# A nanobody against a Neisseria acetyltransferase

The target is a GNAT-family acetyltransferase from Neisseria, or possibly one domain of it. The site spans several strands and their adjoining loops.

Target sequence: MTNAVQHFPETRTFILSVGREQAGHLNYEISDGIWNITHTVVDPAFRGQGLAKVLVEAAIEEAKKHQVGLTASCDYAAAVLAKRKA

Starting nanobody: DVQLVESGGGLVQPGGSLRLSCAASGRTSSIISMGWFRQAPGKEREFIGAILVRFGNIYYALSEKGRFTISRDNSKNTLYLQMNSLRPEDTAVYYCAAEALTDYDSDSERYWGQGTLVTVSS

This is the structural model for those sequences.
Amino acid sequence: MTNAVQHFPETRTFILSVGREQAGHLNYEISDGIWNITHTVVDPAFRGQGLAKVLVEAAIEEAKKHQVGLTASCDYAAAVLAKRKA
Amino acid sequence: DVQLVESGGGLVQPGGSLRLSCAASGRTSSIISMGWFRQAPGKEREFIGAILVRFGNIYYALSEKGRFTISRDNSKNTLYLQMNSLRPEDTAVYYCAAEALTDYDSDSERYWGQGTLVTVSS
Repeated sequence: MTNAVQHFPETRTFILSVGREQAGHLNYEISDGIWNITHTVVDPAFRGQGLAKVLVEAAIEEAKKHQVGLTASCDYAAAVLAKRKA
Repeated sequence: DVQLVESGGGLVQPGGSLRLSCAASGRTSSIISMGWFRQAPGKEREFIGAILVRFGNIYYALSEKGRFTISRDNSKNTLYLQMNSLRPEDTAVYYCAAEALTDYDSDSERYWGQGTLVTVSS
């Protein structure tokens, strides 16, 4: 079983898939050229597998690729970002 | 595969309202998101908004907030676009689009409907 995260800039979302199942998503807003993660959601059926972290890390990687800043108002994502800076 | 059929286009006076429908059929369980685009004569296709089918989140292009509303009937696999306070510059062919997972893990393809013409004319 393979997981993957796809980025959809038009909707400012990242979609996590596990096999052919949509397991979660991450939303962000853009303010002054900075991305702010607002929601990180994993379907209850897929919880307990570290997938929320996979979503946030995909957003981090994508923001790096585009050389944009990344913040989070979502508690989970904020904790992940704080750990990476520490 | 996924088939999309738009309906509800037509001629409407400025200030009027119109509701577009997009019926999805085929491998509808594979659909990640559905959305609306439009293309005015001589212009590029423009994103209006989309809904995440499984999660229900709705997103609009920044330029279109306020007059257009996206909704979906889960039981009918039908996407709607409610357009209010229509203006001549809203004249365009309106397209339904869907992103759907392919037979390969975590890969997707975009499918388009044929479009429905909306003319806003005084």

Every structure and outcome here is a model's prediction, not a measurement. Numbering runs sequentially along each chain, without an antibody scheme, and residues are the nanobody's unless assigned to the target. Each variant is built from and compared with the reference, the best design so far.

## The margins of CDR3 and CDR2

What does Asp107→Asn do in CDR3, where the aspartate grazes target Gln6? Predicted binding stays about the same, and the start remains the reference. Asparagine makes the same faint contact, so the charge seems to matter little.

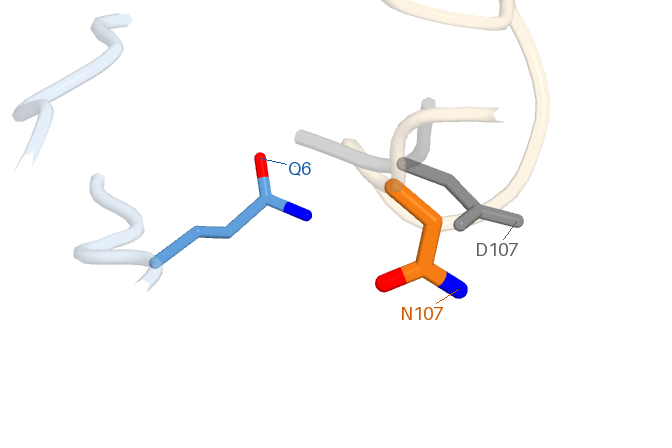
Asp107→Asn near target Gln6, with the old side chain gray, the new one orange and the target blue. Throughout, dashed lines are the polar contacts of just the one model drawn; the text counts only contacts that most of the models share.

How does Asn57→Gln fare in CDR2, where the asparagine brushes target His25 and Asn27? It is predicted to impair binding and is dropped. The model cannot place this variant reliably; perhaps the longer amide fits poorly.

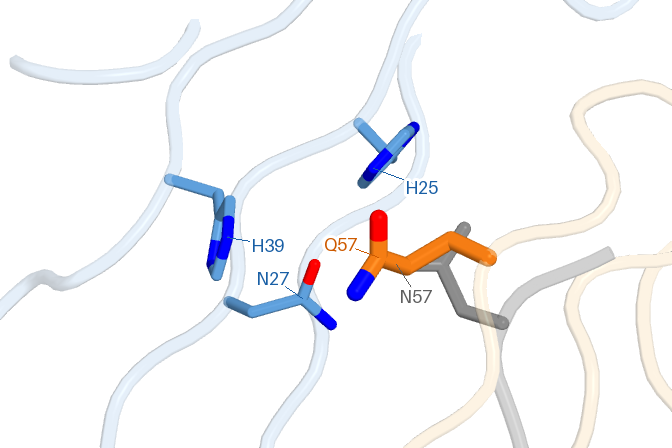
Asn57→Gln with target His25, Asn27 and His39.

What about Thr102→Asp, at a CDR3 residue just touching target Arg20? Predicted binding is impaired, so threonine stays. No dependable structure explains why, but a nearby arginine evidently does not guarantee that an acid helps.

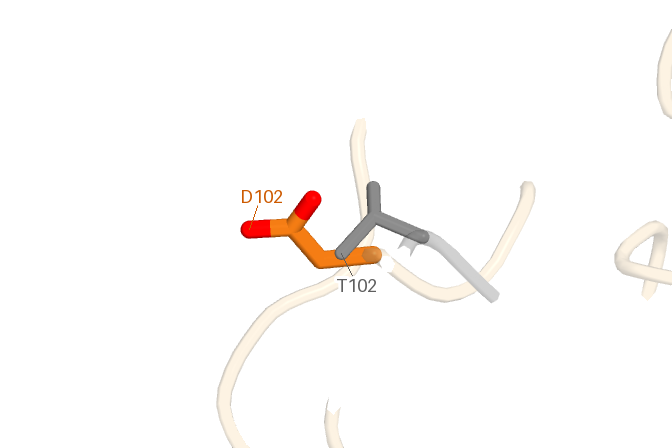
Thr102→Asp, with no target residue close enough to draw.

## CDR1 and the target's strands

What follows from Ser33→Phe, when the serine has no steady partner on the target? The change is predicted to improve binding greatly, and this variant becomes the reference. The ring lies against target Phe8, Thr11, Thr13 and Ile15. Covering this fairly nonpolar patch probably outweighs the loss of Arg54's salt bridge to target Glu21.

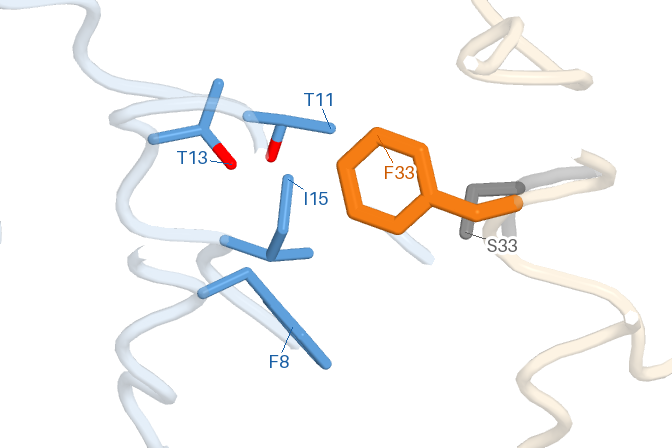
Ser33→Phe with target Phe8, Thr11, Thr13 and Ile15.

## Polar contacts in CDR2 and CDR3

How does Asn57→Asp compare, given the asparagine's light contact with target His25 and Asn27? It is predicted to impair binding and is set aside. The light contacts persist and do not explain the loss. Taken with glutamine, the result suggests that both length and neutrality matter here.

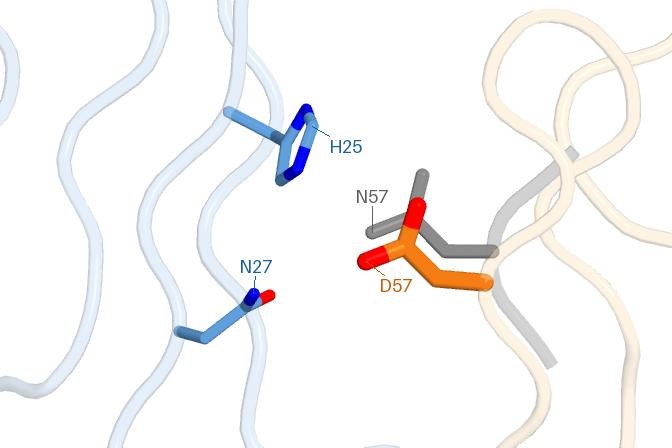
Asn57→Asp beside target His25 and Asn27.

Ser108 hydrogen-bonds to target Gln6, so what does Ser108→Glu do? Predicted binding is greatly impaired, and serine is kept. Glutamate still bonds to target Gln6 and also meets target Phe8, but the nanobody's Glu99 now sits near target Glu10. Repulsion between acids may be the cost.

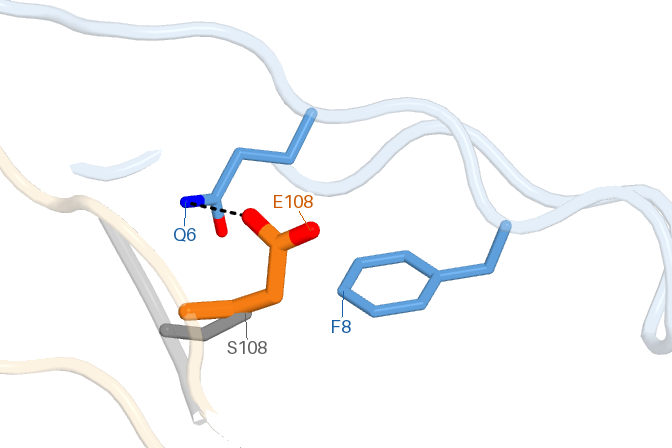
Ser108→Glu with target Gln6 and Phe8.

## CDR2 around target Gln22 and His25

What happens with Leu52→Lys, where leucine rests against target Ile15 and His25? The change is predicted to impair binding severely and is discarded. The modelled complex is uncertain, though burying a charge beside isoleucine is plausibly costly.

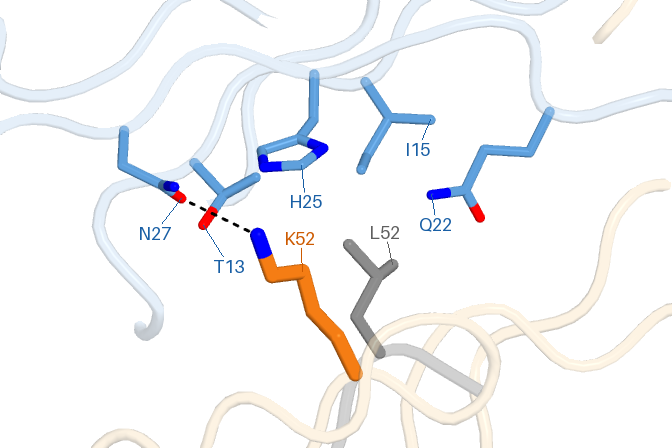
Leu52→Lys with target Thr13, Ile15, Gln22, His25 and Asn27.

And Leu52→Asn, replacing that same contact with target Ile15 and His25? This is predicted to improve binding and joins Phe33 in the reference. Asn52 hydrogen-bonds to target Gln22, while Ile31 loses its backbone bond to that residue. Arg54 regains target Glu21, and Phe55 reaches target Ala23 and Val41. The small, neutral amide may let the loop settle closer.

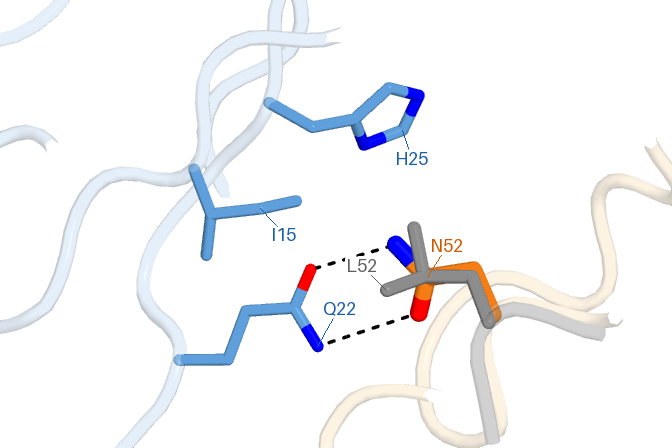
Leu52→Asn with target Ile15, Gln22 and His25.

What comes of Phe55→Arg, when the ring covers target Gln22, Ala23, Gly24, His25, Val41 and Asp43? A large impairment of binding is predicted, so phenylalanine stays. Arginine retains only target His25. Ile32 and Asn52 lose target Gln22, Arg54 loses target Glu21, and Arg27 approaches the like-charged target Arg20. The flat ring probably seats its neighbors as well as itself.

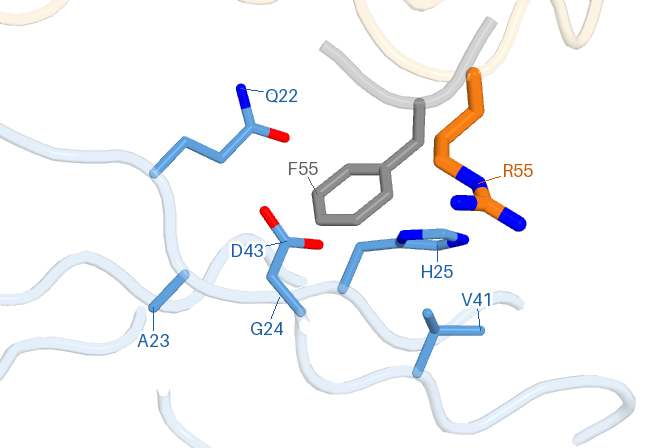
Phe55→Arg with target Gln22, Ala23, Gly24, His25, Val41 and Asp43.

## The salt bridges and their neighbors

How does Arg110→Tyr turn out in CDR3, where arginine forms a salt bridge with target Glu10? It is predicted to impair binding sharply and is not kept. No trustworthy arrangement emerges, but neutral tyrosine cannot supply the charge pair, a likely cause.

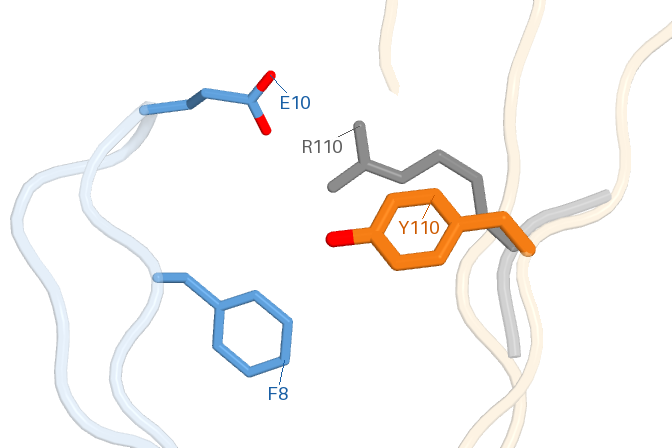
Arg110→Tyr overlaid on the earlier design's pose, with target Phe8 and Glu10.

What about Asn52→Leu/Phe55→Ile, replacing both the hydrogen bond to target Gln22 and the ring over target Gln22 through His25, Val41 and Asp43? Predicted binding is greatly impaired, and the reference stands. The new contacts are uncertain. Leucine already ranks below asparagine at 52, and the larger drop here suggests that isoleucine adds a cost.

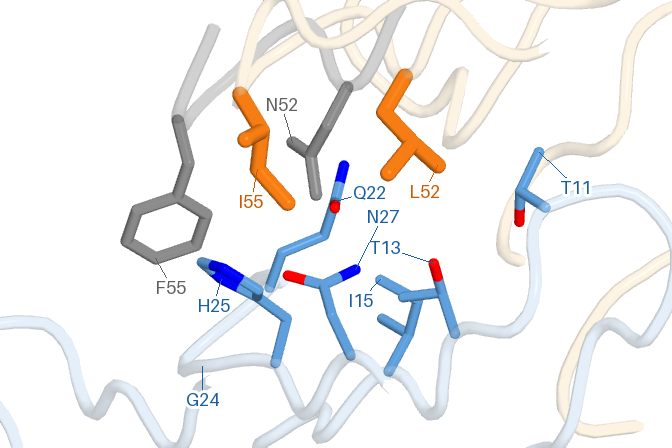
Asn52→Leu/Phe55→Ile with target residues including Ile15, Gln22, Gly24 and His25.

What does Asn52→Asp do at the residue bonded to target Gln22? It is predicted to impair binding heavily, so asparagine remains. The model finds no convincing fit. Aspartate has a similar shape but no amide hydrogen to donate, and the lysine result also suggests that this position disfavors charge.

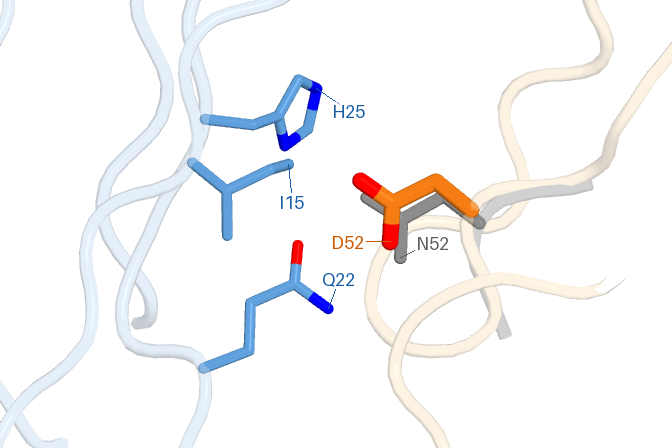
Asn52→Asp overlaid on the earlier design's pose, with target Ile15, Gln22 and His25.

How does Ser106→Tyr/Arg110→His fare, when serine skims target Thr2, Ala4, Gln6 and Ser17, and arginine pairs with target Glu10? The pair is predicted to impair binding greatly and is dropped. Its placement is unreliable. Losing the salt bridge would fit the Arg110→Tyr result, but bulk at 106 could contribute.

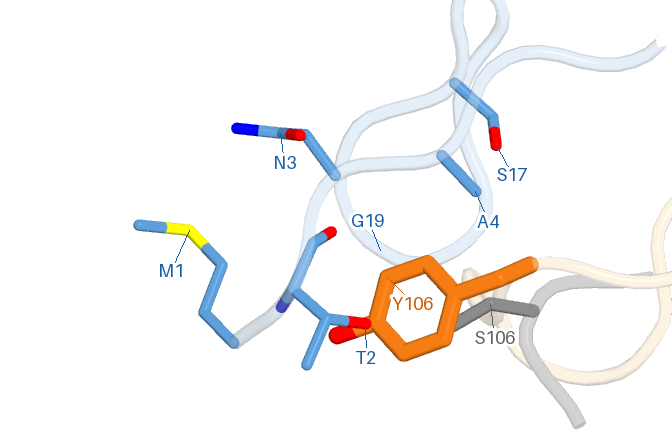
Ser106→Tyr overlaid on the earlier design's pose, with target residues including Thr2, Ala4 and Ser17.

Arg54 bridges to target Glu21 and Asp43 and bonds to the backbone of target Gln22, while Ser108 bonds to target Gln6. What does Arg54→Gln/Ser108→Gly do? Severely impaired binding is predicted, and neither change is kept. No reliable complex results. Both changes remove interacting groups, so either could be responsible.

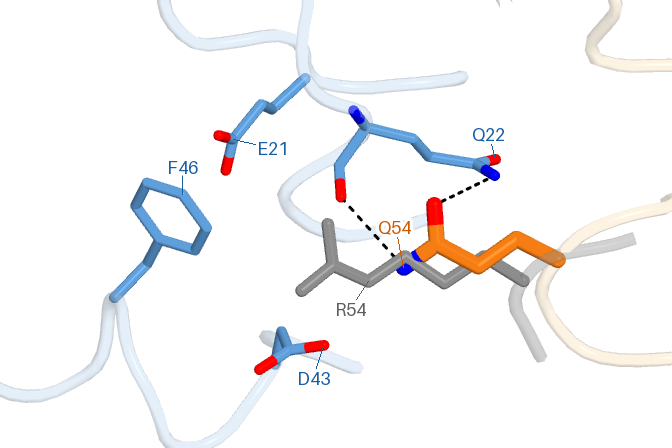
Arg54→Gln with target Glu21, Gln22, Asp43 and Phe46.

## CDR3 along the strands, and the CDR2 ring

What happens with Tyr104→Ser/Asp105→Gly, at two residues lacking steady target contact? Together they are predicted to improve binding, and both enter the reference. Ser104 brushes target Gly19, the Gly105 backbone bonds to target Ser17, and Ser108 adds a backbone bond to target Gln6. Smaller residues may let the loop lie closer, though neither change can be credited alone.

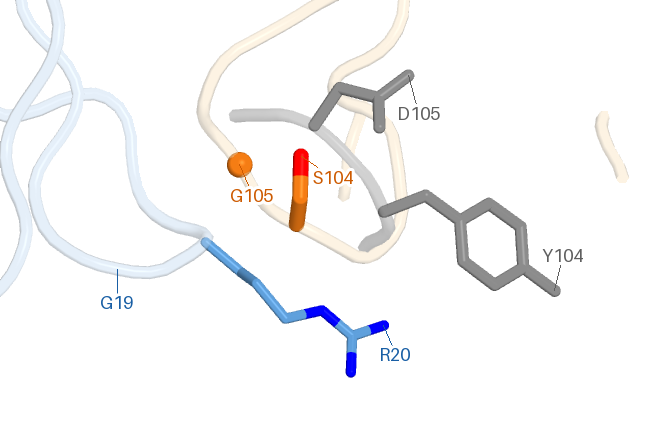
Tyr104→Ser/Asp105→Gly near target Gly19 and Arg20, with the old binder overlaid on the new pose.

What about Phe55→Thr/Ser108→Thr, altering the ring's broad contact around target Gly24 and the serine's bonds to target Gln6? This variant is predicted to impair binding greatly and is set aside. Thr55 only grazes target His25, and Thr108 trades the bonds for contact with target Phe8. Arg54 loses target Glu21, and Asn57 loses a hydrogen bond to target His25. Both sites may contribute.

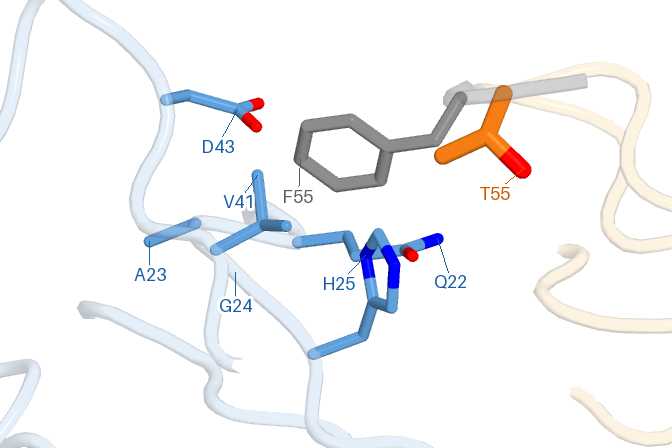
Phe55→Thr with target Gln22, Ala23, Gly24, His25, Val41 and Asp43.

How does Ser106→Ile compare, where serine lightly meets target Ala4 and Gln6? Predicted binding is essentially unchanged, so serine stays. Isoleucine rests against target Thr2 and Ala4, a contact perhaps too peripheral to matter.

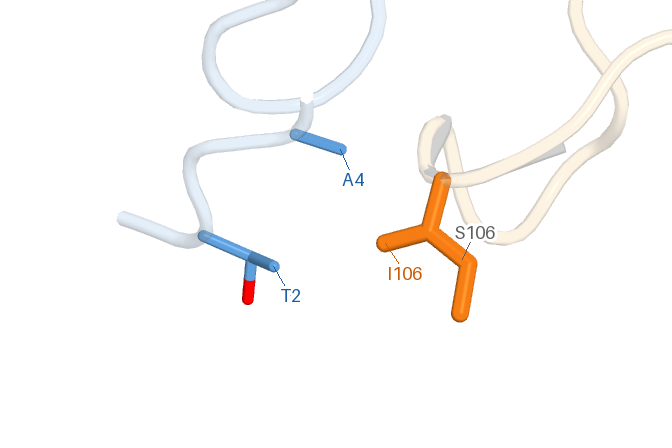
Ser106→Ile beside target Thr2 and Ala4.

What follows from Glu99→Met, where glutamate lies against target Phe8? Binding is predicted to hold level, and the reference is retained. Methionine meets the same ring, suggesting that this contact depends on the side chain's length more than its charge.

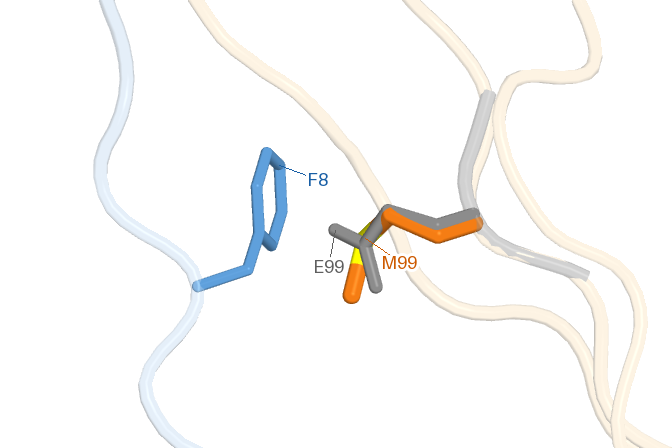
Glu99→Met beside target Phe8.

What does Leu101→His/Gly105→His do, when leucine contacts target Ser17, Arg20 and Glu21, and the glycine backbone bonds to target Ser17? It is predicted to impair binding and is not adopted. His101 keeps only target Arg20, His105 has no steady partner, and Ser108 loses its backbone bond to target Gln6. The two rings may lift the loop away.

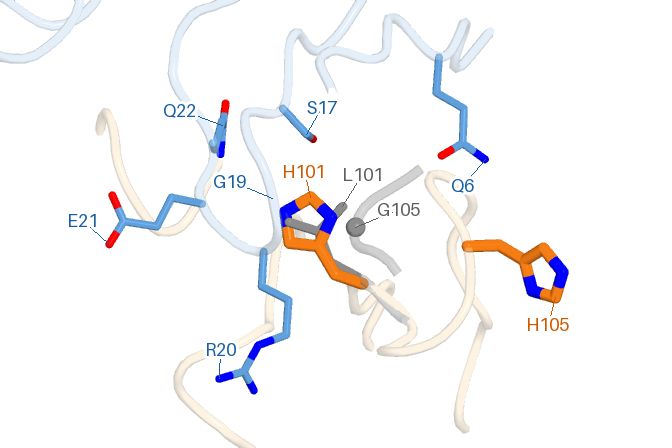
Leu101→His/Gly105→His with target Gln6, Ser17, Gly19, Arg20, Glu21 and Gln22.

## The whole interface

Which design ranks highest? It carries Ser33→Phe/Leu52→Asn/Tyr104→Ser/Asp105→Gly and is predicted to bind far better than the start, with a confidently modelled interface.

Final nanobody: DVQLVESGGGLVQPGGSLRLSCAASGRTSSIIFMGWFRQAPGKEREFIGAINVRFGNIYYALSEKGRFTISRDNSKNTLYLQMNSLRPEDTAVYYCAAEALTDSGSDSERYWGQGTLVTVSS

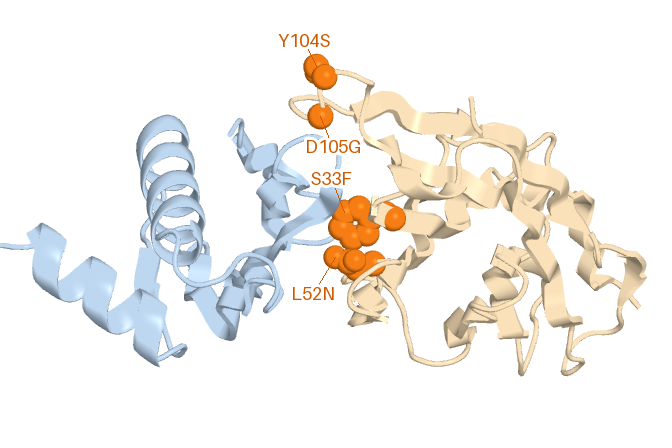
The final complex, with the target pale blue, the binder pale orange and side chains that differ from the start as orange spheres.

What does this target want from a binder? The predictions favor aromatic rings at 33, over the patch around target Phe8 and Ile15, and at 55, across target Gln22 through His25. They favor a neutral amide at 52 for target Gln22, and asparagine at 57. Arg110 pairs with target Glu10, and Arg54 with target Glu21 and Asp43, although Arg54 is never changed alone. In CDR3 they favor the small Ser104/Gly105 pair and serine at 108, with backbone bonds to target Ser17 and Gln6.

Positions 99, 106 and 107 each tolerate the single change tried. The predictions argue against charge at 52, acids at 57, 102 or 108, losing the ring at 55 or the positive charge at 110, and placing histidines at 101 and 105 together.